Biochemist: This site on a calcium-binding protein from Bacteroidota mixes exposed aromatic and aliphatic side chains with glutamates. How does a nanobody cover the greasy parts while satisfying the charges beside them? Here are the starting sequences.

Target: MNTKDIEQRIENIIEDKSLNVNSANLKRYLDFIKANIELPHRVTGIESDFTYTEYGNKTPDGDKVFEIVGYEENIEDFSNIFAKVKCTDSNKEIFALQLFEFKSLEASSKEGQILADYSYWIEEYL

Nanobody: QVQLVESGGGLVQAGGSLRLSCAASGIDYRFYVMGWYRQAPGKERELVAGIILGSGYAYYADSVKGRFTISRDNAKNTVYLQMNSLKPEDTAVYYCAARRIRRDREIYWGQGTQVTVSS

Predicted starting complex, target first:
């Protein structure tokens, strides 16, 4: 419940008080992510089950673990950052999935905060 | 307002195929997961398949893996369910569902479309 703190951290990263989601600001955020989160980085949080709130408090695929192994560099084709991820319990397939869909497996870490702030930014401002 | 309109249901012989469509309005595909549930008489509504629209990541109930394929066309805000090798057990009302990722865990439902598979 500290959205002022979240937005101040985002503003500091992207150097733009408006918090607009645009190519320049996304690149600044991505550069910050690359500088502060070592890869591979374990993430989770893909929500794939529609029964979560109406039929129970579960997110069956929310526990599926992926590793971020890279990022899509062509931000102009998308309105947000895509991560290159692989599932840790399957074969070698790499997916390009929207970064804001994930949360760090280390949610309390600095890395966890950076990814959570990014997801907040995209959800609120895009 | 989010609105979902299903089409493509009908009667089909076992072993046949159907393609369901769900057109969505009032959504921004980058923030939504869409999918299909089904409900046979006297049974609970169950997941069939889903797709995260922005990413294209798809998932399936075990009972339909290898037979059903979910896909999307984000330019039309539409998802499709290709149902092959249909069995009488697939007989149900099929409901399109949509939910916004991360916040507002509300699920929006279509009116449903009947699929009947005869032996």
């Amino acid at each position: 419940m500290n959205t002022k703190d979240i937005e101040q951290r985002i503003e500091n990263i992207i150097e733009d008080k408006s918090l607009n989601v645009n190519s320049a600001n996304l690149k600044r955020y991505l550069d910050f992510i690359k500088a502060n989160i070592e890869l591979p980085h374990r993430v989770t949080g893909i929500e794939s089950d529609f029964t979560y709130t109406e039929y129970g408090n579960k997110t069956p695929d929310g526990d599926k673990v992926f590793e971020i192994v890279g990022y899509e560099e062509n931000i102009e084709d998308f309105s947000n950052i895509f991560a290159k991820v692989k599932c840790t319990d399957s074969n070698k397939e790499i997916f390009a999935l929207q970064l804001f869909e994930f949360k760090s497996l280390e949610a309390s870490s600095k890395e966890g905060q950076i990814l959570a702030d990014y997801s907040y930014w995209i959800e609120e401002y895009l | 307002q989010v609105q979902l309109v299903e089409s493509g249901g009908g009667l089909v012989q076992a072993g046949g195929s159907l393609r369901l469509s769900c057109a969505a309005s009032g959504i921004d595909y980058r923030f939504y997961v869409m999918g299909w549930y089904r409900q046979a008489p006297g049974k609970e509504r169950e997941l069939v398949a889903g797709i995260i629209l922005g990413s294209g990541y798809a998932y399936y109930a075990d009972s339909v893996k290898g037979r059903f394929t979910i896909s999307r066309d984000n330019a039309k805000n539409t998802v499709y369910l290709q149902m092959n090798s249909l069995k009488p057990e697939d007989t149900a009302v099929y409901y399109c569902a949509a939910r916004r990722i991360r916040r507002d865990r509300e699920i929006y439902w279509g009116q449903g479309t009947q699929v009947t598979v005869s032996s």

Structural biologist: Every structure and every verdict on binding here is computed rather than measured. Numbering runs sequentially along each chain, without an antibody scheme. Each mutant is compared with the parent sequence, meaning the best design so far.

Biochemist: Does swapping the nanobody's Gly54 to Phe, in CDR2, improve complementarity?

Structural biologist: No, predicted binding worsens greatly. The glycine only grazes the target's Phe82 and Gln98, and the mutant has no reliable docking arrangement. A rigid aromatic ring is probably too bulky there.

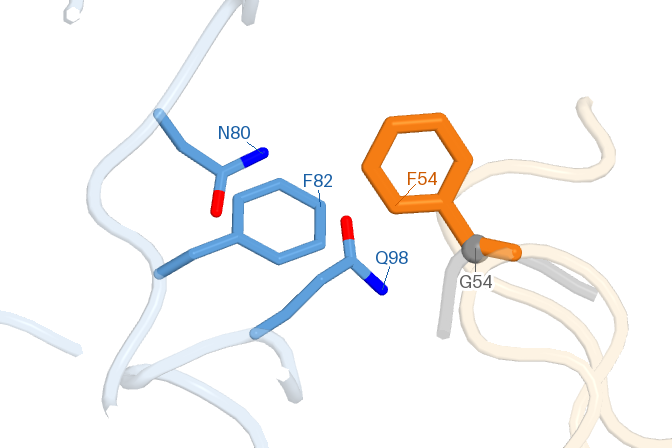
Gly54 to Phe near target Asn80, Phe82 and Gln98, with the old side chain gray, the new one orange and target residues blue. Throughout, dashed lines are the polar contacts of just the one model drawn; the description keeps to bonds found in a majority of the models.

Biochemist: Describe how a mutant combining Met34 to Leu, Gly54 to Ser and Ile101 to Asn binds.

Structural biologist: Far more weakly than the parent sequence, by prediction. In the nanobody, CDR1's Met34 and CDR2's Gly54 hardly reach the target, whereas CDR3's Ile101 rests against target Phe100 and Glu101. The mutant cannot be placed with confidence, and this comparison cannot divide the blame among the swaps.

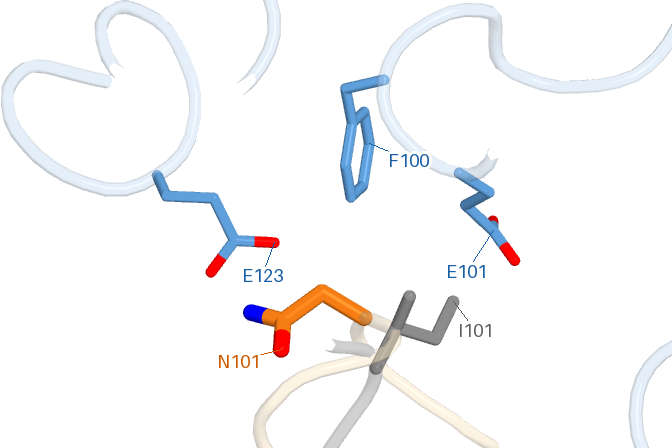
Ile101 to Asn beside target Phe100, Glu101 and Glu123.

Biochemist: With Arg99 to Lys, Arg100 to Asn and Ile101 to Leu, all in CDR3, is the nanobody tighter or looser?

Structural biologist: Much looser, in the model. Its Arg99 lies against target Phe50, its Arg100 brushes target Glu123, and its Ile101 meets target Phe100 and Glu101. No trustworthy complex emerges afterwards. Two swaps are conservative, but changing three neighbours together may reshape the loop.

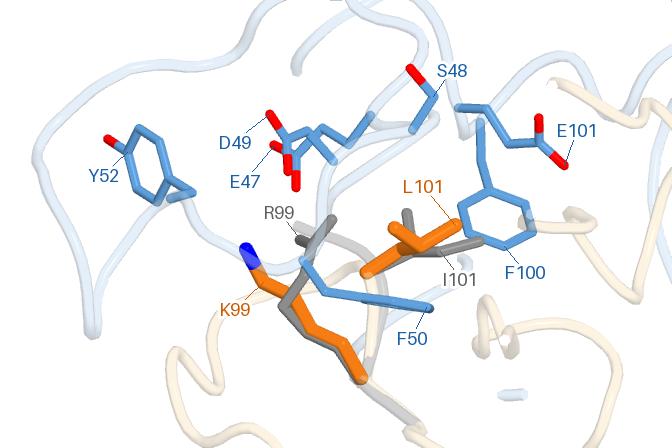
Arg99 to Lys and Ile101 to Leu, laid onto the earlier pose, near target Glu47, Phe50, Tyr52, Phe100 and Glu101.

Biochemist: Does Ile101 to Asn on its own enhance affinity?

Structural biologist: No, predicted affinity is diminished, though less than when this swap had company. The binding geometry again becomes uncertain. Isoleucine offers a branched hydrocarbon surface to the target's Phe100 and Glu101, and a small polar amide is presumably a poor replacement.

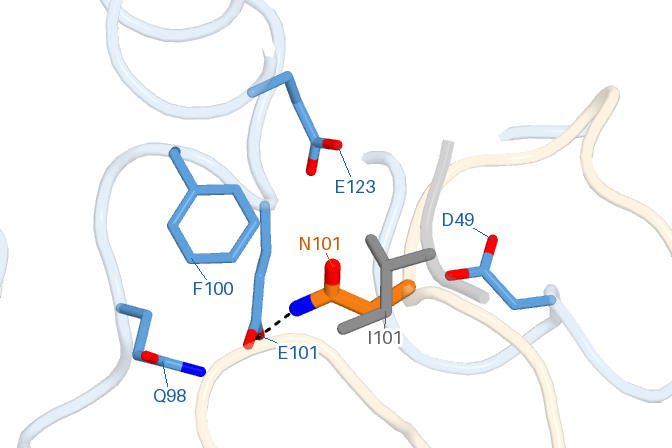
Ile101 to Asn near target Gln98, Phe100, Glu101 and Glu123.

Biochemist: Is Tyr57 to Pro, in CDR2, likely to hurt the interaction?

Structural biologist: Yes, it is predicted to hurt. The tyrosine covers a hydrophobic patch made of target Ile46, Phe66 and Leu97, and the mutant finds no convincing orientation. Proline removes the broad aromatic face and constrains the backbone, and either could be responsible.

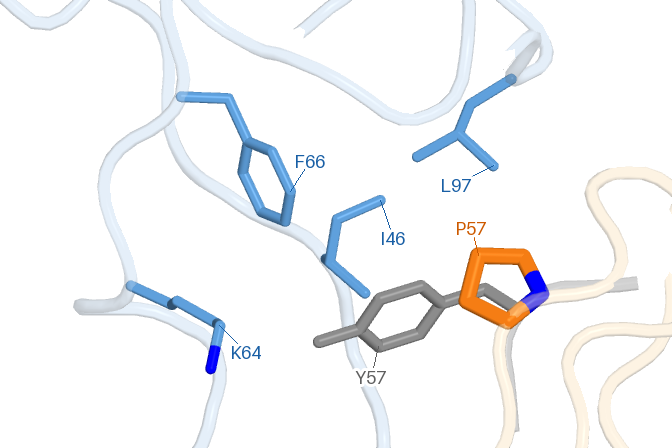
Tyr57 to Pro, laid onto the earlier pose, beside target Ile46, Lys64, Phe66 and Leu97.

Biochemist: True or false: with Ile107 to Asn, in CDR3, the nanobody binds less tightly.

Structural biologist: False; it is predicted to bind more tightly. Isoleucine merely leans on target Glu54, while asparagine hydrogen-bonds to it through both side chain and backbone. An amide plausibly suits a carboxylate better than a hydrocarbon does.

The nanobody's framework also gains hydrogen bonds, from Arg45 to target Tyr55 and from the Leu47 backbone to target Asn57, although its Val33 and Ile101 lose contact with target Phe50 and Phe100, respectively. Asn107 joins the parent sequence.

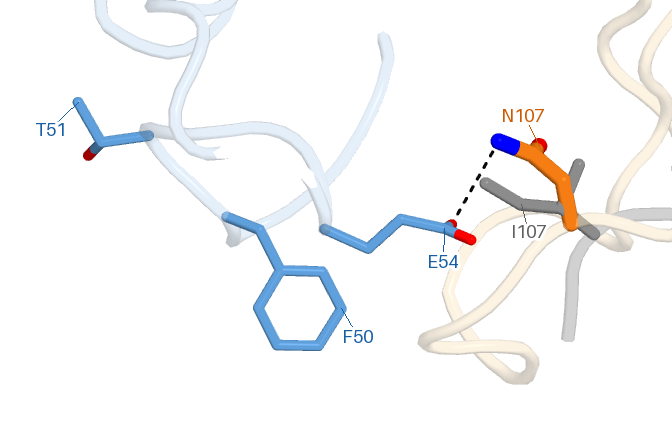
Ile107 to Asn near target Phe50, Thr51 and Glu54.

Biochemist: Does Gly56 to Ser, in CDR2, give a better fit?

Structural biologist: No, computed binding worsens. Neither residue makes a lasting contact with the target, yet the nanobody shifts, separating its Phe31 from target Glu123 and its Arg45 from target Tyr55. The effect looks indirect; perhaps the loop needs a backbone conformation that glycine adopts more easily.

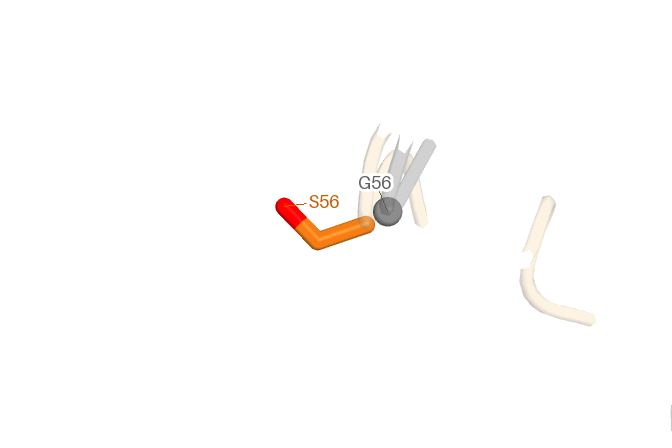
Gly56 to Ser, with no target residue close enough to be drawn.

Biochemist: How does the nanobody bind with Arg100 to Gly?

Structural biologist: Much more weakly, the prediction says. The arginine only skims target Glu123, yet without it there is no dependable binding mode. So slight a contact doesn't explain the loss. Arginine may support CDR3's shape or supply useful charge near an acidic surface.

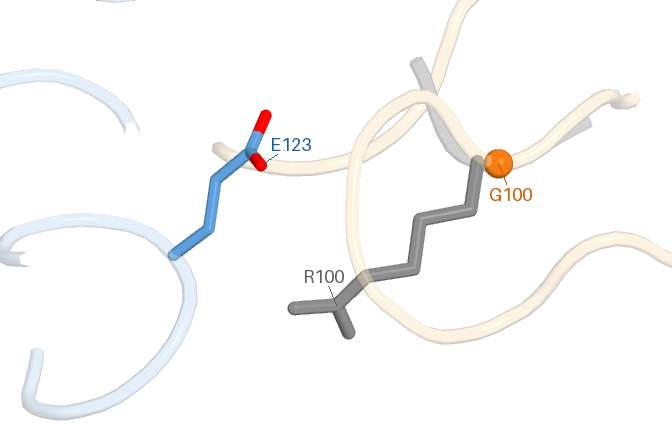
Arg100 to Gly, laid onto the earlier pose, near target Glu123.

Biochemist: Tighter or looser with Phe31 to Gly, in CDR1?

Structural biologist: Far looser, as modelled. The ring nestles among the target's Phe100, Ile122, Glu123 and Leu126, and the glycine mutant has no well-defined placement. Deleting the side chain probably leaves that largely hydrophobic patch unfilled.

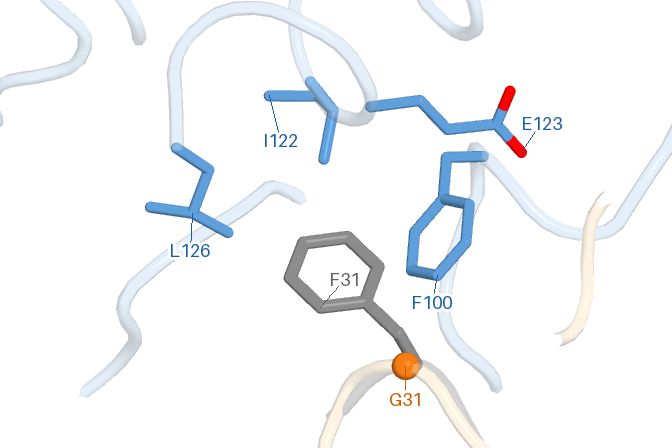
Phe31 to Gly, laid onto the earlier pose, among target Phe100, Ile122, Glu123 and Leu126.

Biochemist: Does its neighbour's swap, Arg30 to Ile, enhance affinity?

Structural biologist: Yes, predicted affinity is enhanced. Isoleucine keeps the backbone hydrogen bond to target Gln98 and the packing against target Leu126, but gives up arginine's hydrogen bond to target Ser79. A few contacts elsewhere go too, including the one between nanobody Tyr59 and target Glu47, so contacts alone don't explain the gain. A compact, branched residue may cost less to immobilize than a long, flexible one. Ile30 is carried forward.

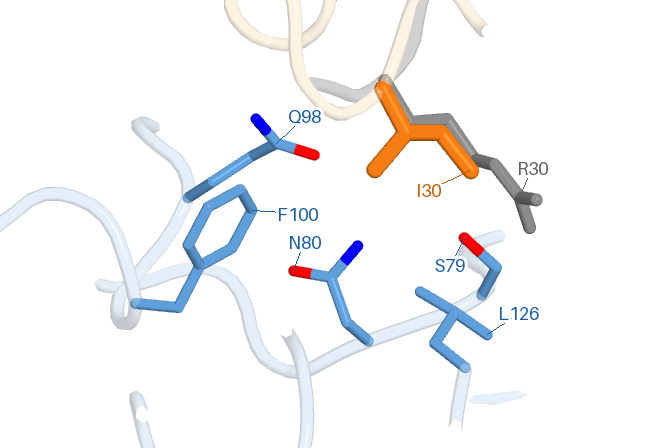
Arg30 to Ile near target Ser79, Gln98, Phe100 and Leu126.

Biochemist: Would taking that Ile30 to Thr hurt?

Structural biologist: No, the modelled interaction stays about the same. Threonine loses the packing on target Leu126 but keeps the backbone bond to target Gln98, and the nanobody's Asn107 picks up a backbone bond to target Glu54. The leucine contact seems dispensable here. The parent sequence keeps Ile30.

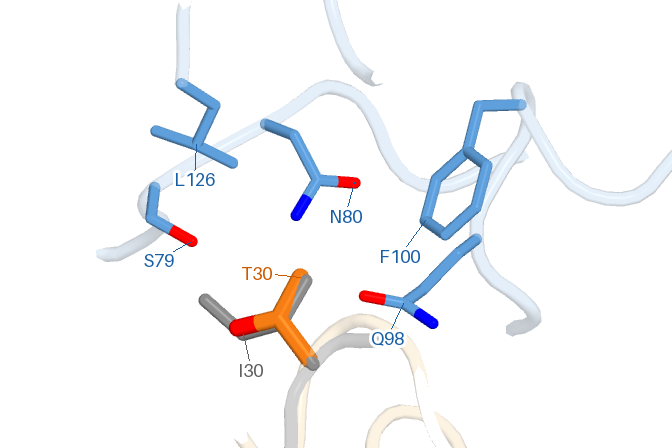
Ile30 to Thr near target Ser79, Gln98, Phe100 and Leu126.

Biochemist: True or false: Phe31 to Leu makes the nanobody bind less tightly.

Structural biologist: True, and by a large predicted margin. Leucine still reaches target Phe100 but misses Ile122, Glu123 and Leu126. The nanobody's Ser55 also loses hydrogen bonds to target Gln98 and Glu101, and its Arg103 loses one to the target's Glu123 backbone. Together with the glycine result, this suggests that the patch needs the ring's size and shape as well as its greasiness.

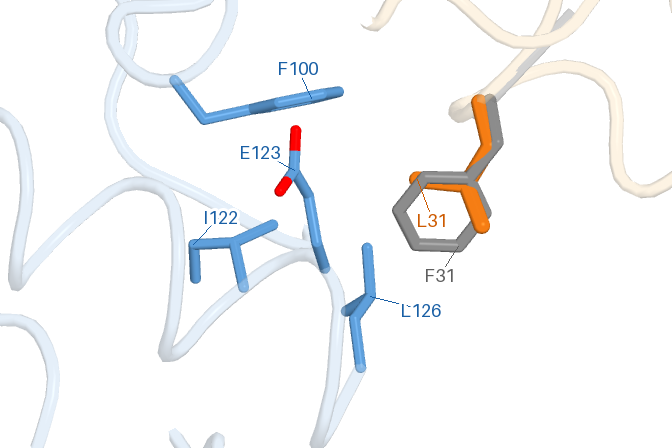
Phe31 to Leu among target Phe100, Ile122, Glu123 and Leu126.

Biochemist: Do Gly50 to Thr, Gly54 to Asn and Tyr59 to Val, together in CDR2, improve complementarity?

Structural biologist: Yes, predicted binding improves. Where both nanobody glycines made only glancing contact, Thr50 now packs against target Phe50 and hydrogen-bonds to the target's Ser48 backbone, while Asn54 lies against target Gln98 and hydrogen-bonds to it. Val59 trades the tyrosine's contacts with target Phe50 and Thr51 for packing on target Ser48.

Elsewhere, nanobody Arg102 gains a backbone bond to target Glu47, and nanobody Ser55 loses its bonds to target Gln98 and Glu101. Modest polar side chains may fill gaps here without the crowding suspected for phenylalanine at nanobody position 54. No single swap can be credited, and all three enter the parent sequence.

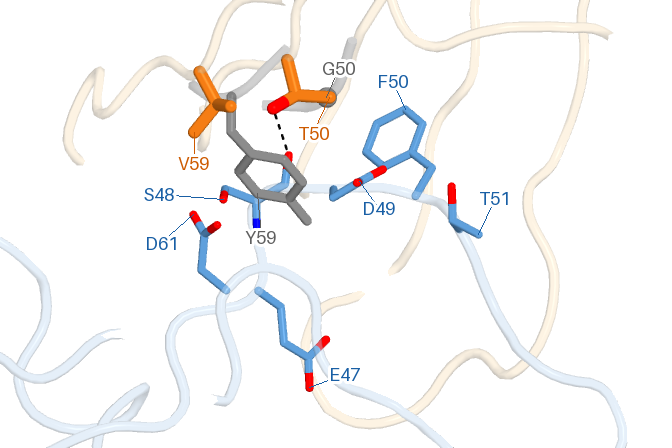
Tyr59 to Val and Gly50 to Thr near target Glu47, Ser48, Phe50 and Thr51.

Biochemist: Describe the binding with Arg100 to Leu.

Structural biologist: It is expected to be far weaker. Again the marginal contact with target Glu123 gives way to an unresolved complex, and again the contacts don't account for it. Since leucine does not substitute any more than glycine does, I infer that arginine's charge or hydrogen bonding matters beyond mere bulk.

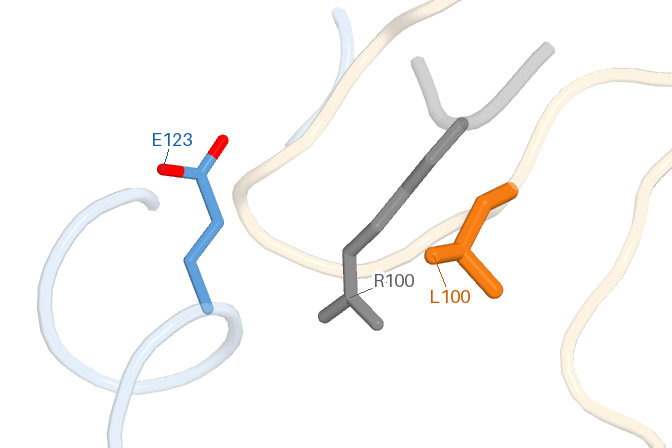
Arg100 to Leu near target Glu123.

Biochemist: Is the Ile30 to Val mutant tighter or looser?

Structural biologist: Neither; computed affinity roughly matches the parent sequence. Like threonine, valine keeps the backbone bond to target Gln98 and falls short of target Leu126. All three residues branch at the beta carbon, which may be what suits this position. Ile30 stays.

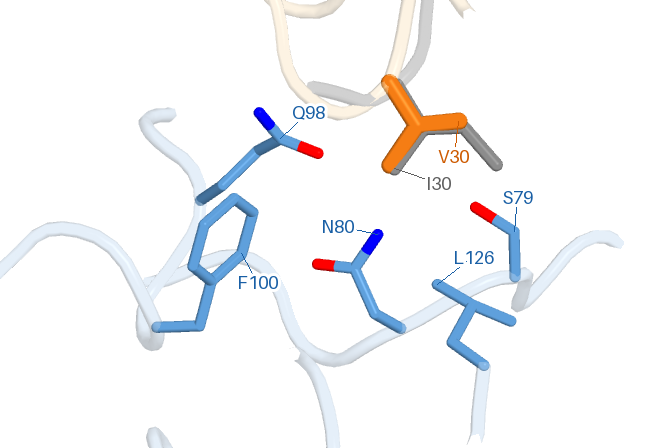
Ile30 to Val near target Ser79, Gln98, Phe100 and Leu126.

Biochemist: Does Ile101 to Pro enhance affinity?

Structural biologist: No, predicted affinity drops sharply. In this parent sequence the isoleucine rests on target Glu101, and the proline mutant cannot be docked with any certainty. Proline removes a backbone hydrogen-bond donor and may bend CDR3. With asparagine also disfavored, isoleucine's shape probably serves both the loop and the contact.

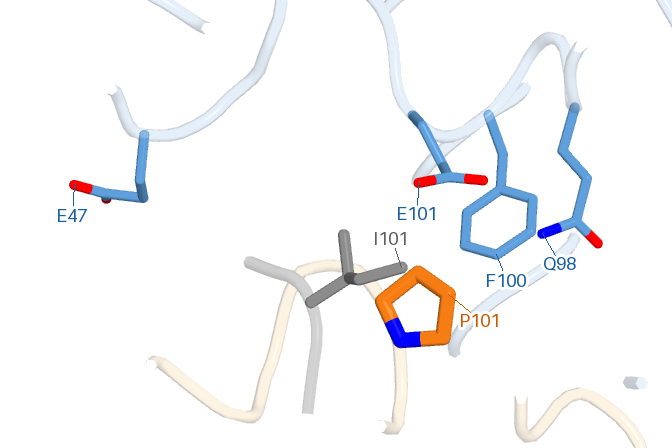
Ile101 to Pro near target Glu47, Gln98, Phe100 and Glu101.

Biochemist: Is Met34 to Ile likely to hurt?

Structural biologist: No, the predicted interaction is essentially unchanged. Neither side chain touches the target consistently. This position usually faces a nanobody's core, where another hydrophobic residue can plausibly serve. Met34 remains.

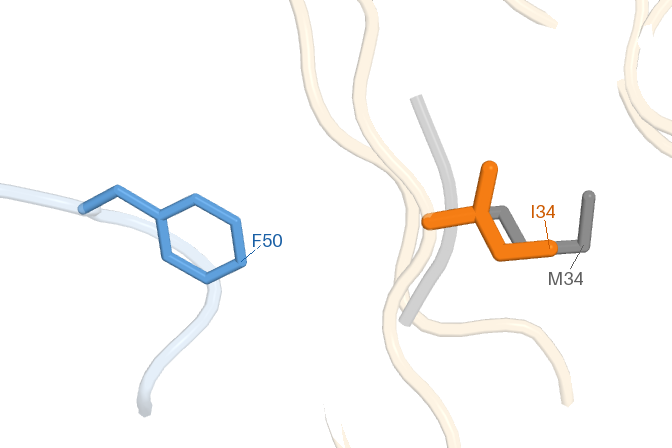
Met34 to Ile, with target Phe50 nearby.

Biochemist: True or false: Arg105 to Glu, in CDR3, loosens binding.

Structural biologist: False; modelled binding is roughly equal. The arginine just brushes target Tyr52 and Asn57, and glutamate makes no persistent contact. This position appears peripheral enough to tolerate charge reversal, though the swap is not adopted.

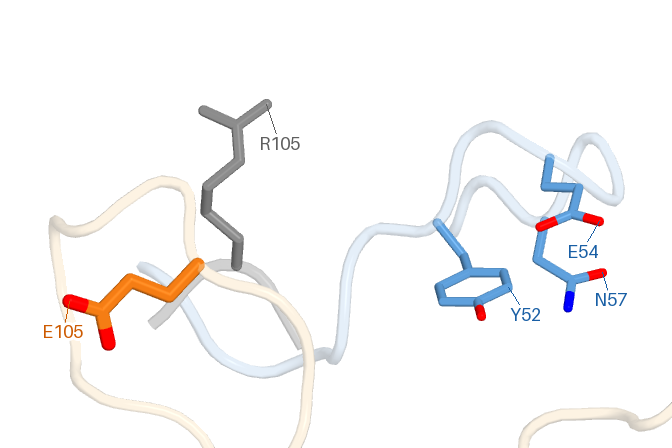
Arg105 to Glu near target Tyr52, Glu54 and Asn57.

Biochemist: Which design comes out best overall?

Structural biologist: The one carrying Arg30 to Ile, Gly50 to Thr, Gly54 to Asn, Tyr59 to Val and Ile107 to Asn. It is predicted to bind far better than the starting nanobody, with a confidently modelled interface.

Final nanobody: QVQLVESGGGLVQAGGSLRLSCAASGIDYIFYVMGWYRQAPGKERELVATIILNSGYAVYADSVKGRFTISRDNAKNTVYLQMNSLKPEDTAVYYCAARRIRRDRENYWGQGTQVTVSS

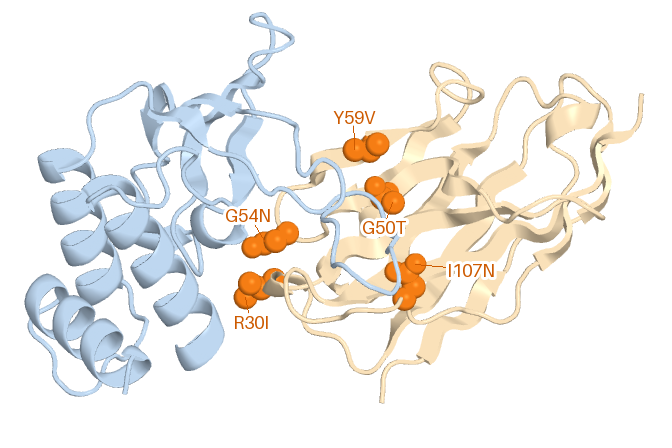
The whole final complex, with the target pale blue, the nanobody pale orange and side chains that differ from the start as orange spheres.

Biochemist: So what does this target want from a binder?

Structural biologist: The predictions favor aromatic cover for two hydrophobic patches: nanobody Phe31 against target Phe100, Ile122 and Leu126, and nanobody Tyr57 against target Ile46, Phe66, Phe95 and Leu97. The target's own Phe50 is enclosed by the nanobody's Val33, Tyr37, Thr50 and Arg99.

The target's glutamates pair with CDR3 arginines in the model: Glu47 with Arg99, Glu123 with Arg102, and Glu124 with Arg103. Those arginines are never swapped individually, so their importance is inferred. The nanobody's Arg100 and Ile101 are worth keeping, despite their modest contacts.

Around these anchors, the predictions favor a beta-branched residue at nanobody position 30 and, as a set, Thr50, Asn54 and Val59. They also favor Asn107, although its bonds to target Glu54 are not evident in the final model, where nanobody Glu106 sits close to that like charge.

In the nanobody, they argue against shrinking Phe31, placing a bulky ring at 54, replacing Gly56 with serine, stripping the charge from Arg100, making Ile101 polar, and introducing proline at 57 or 101.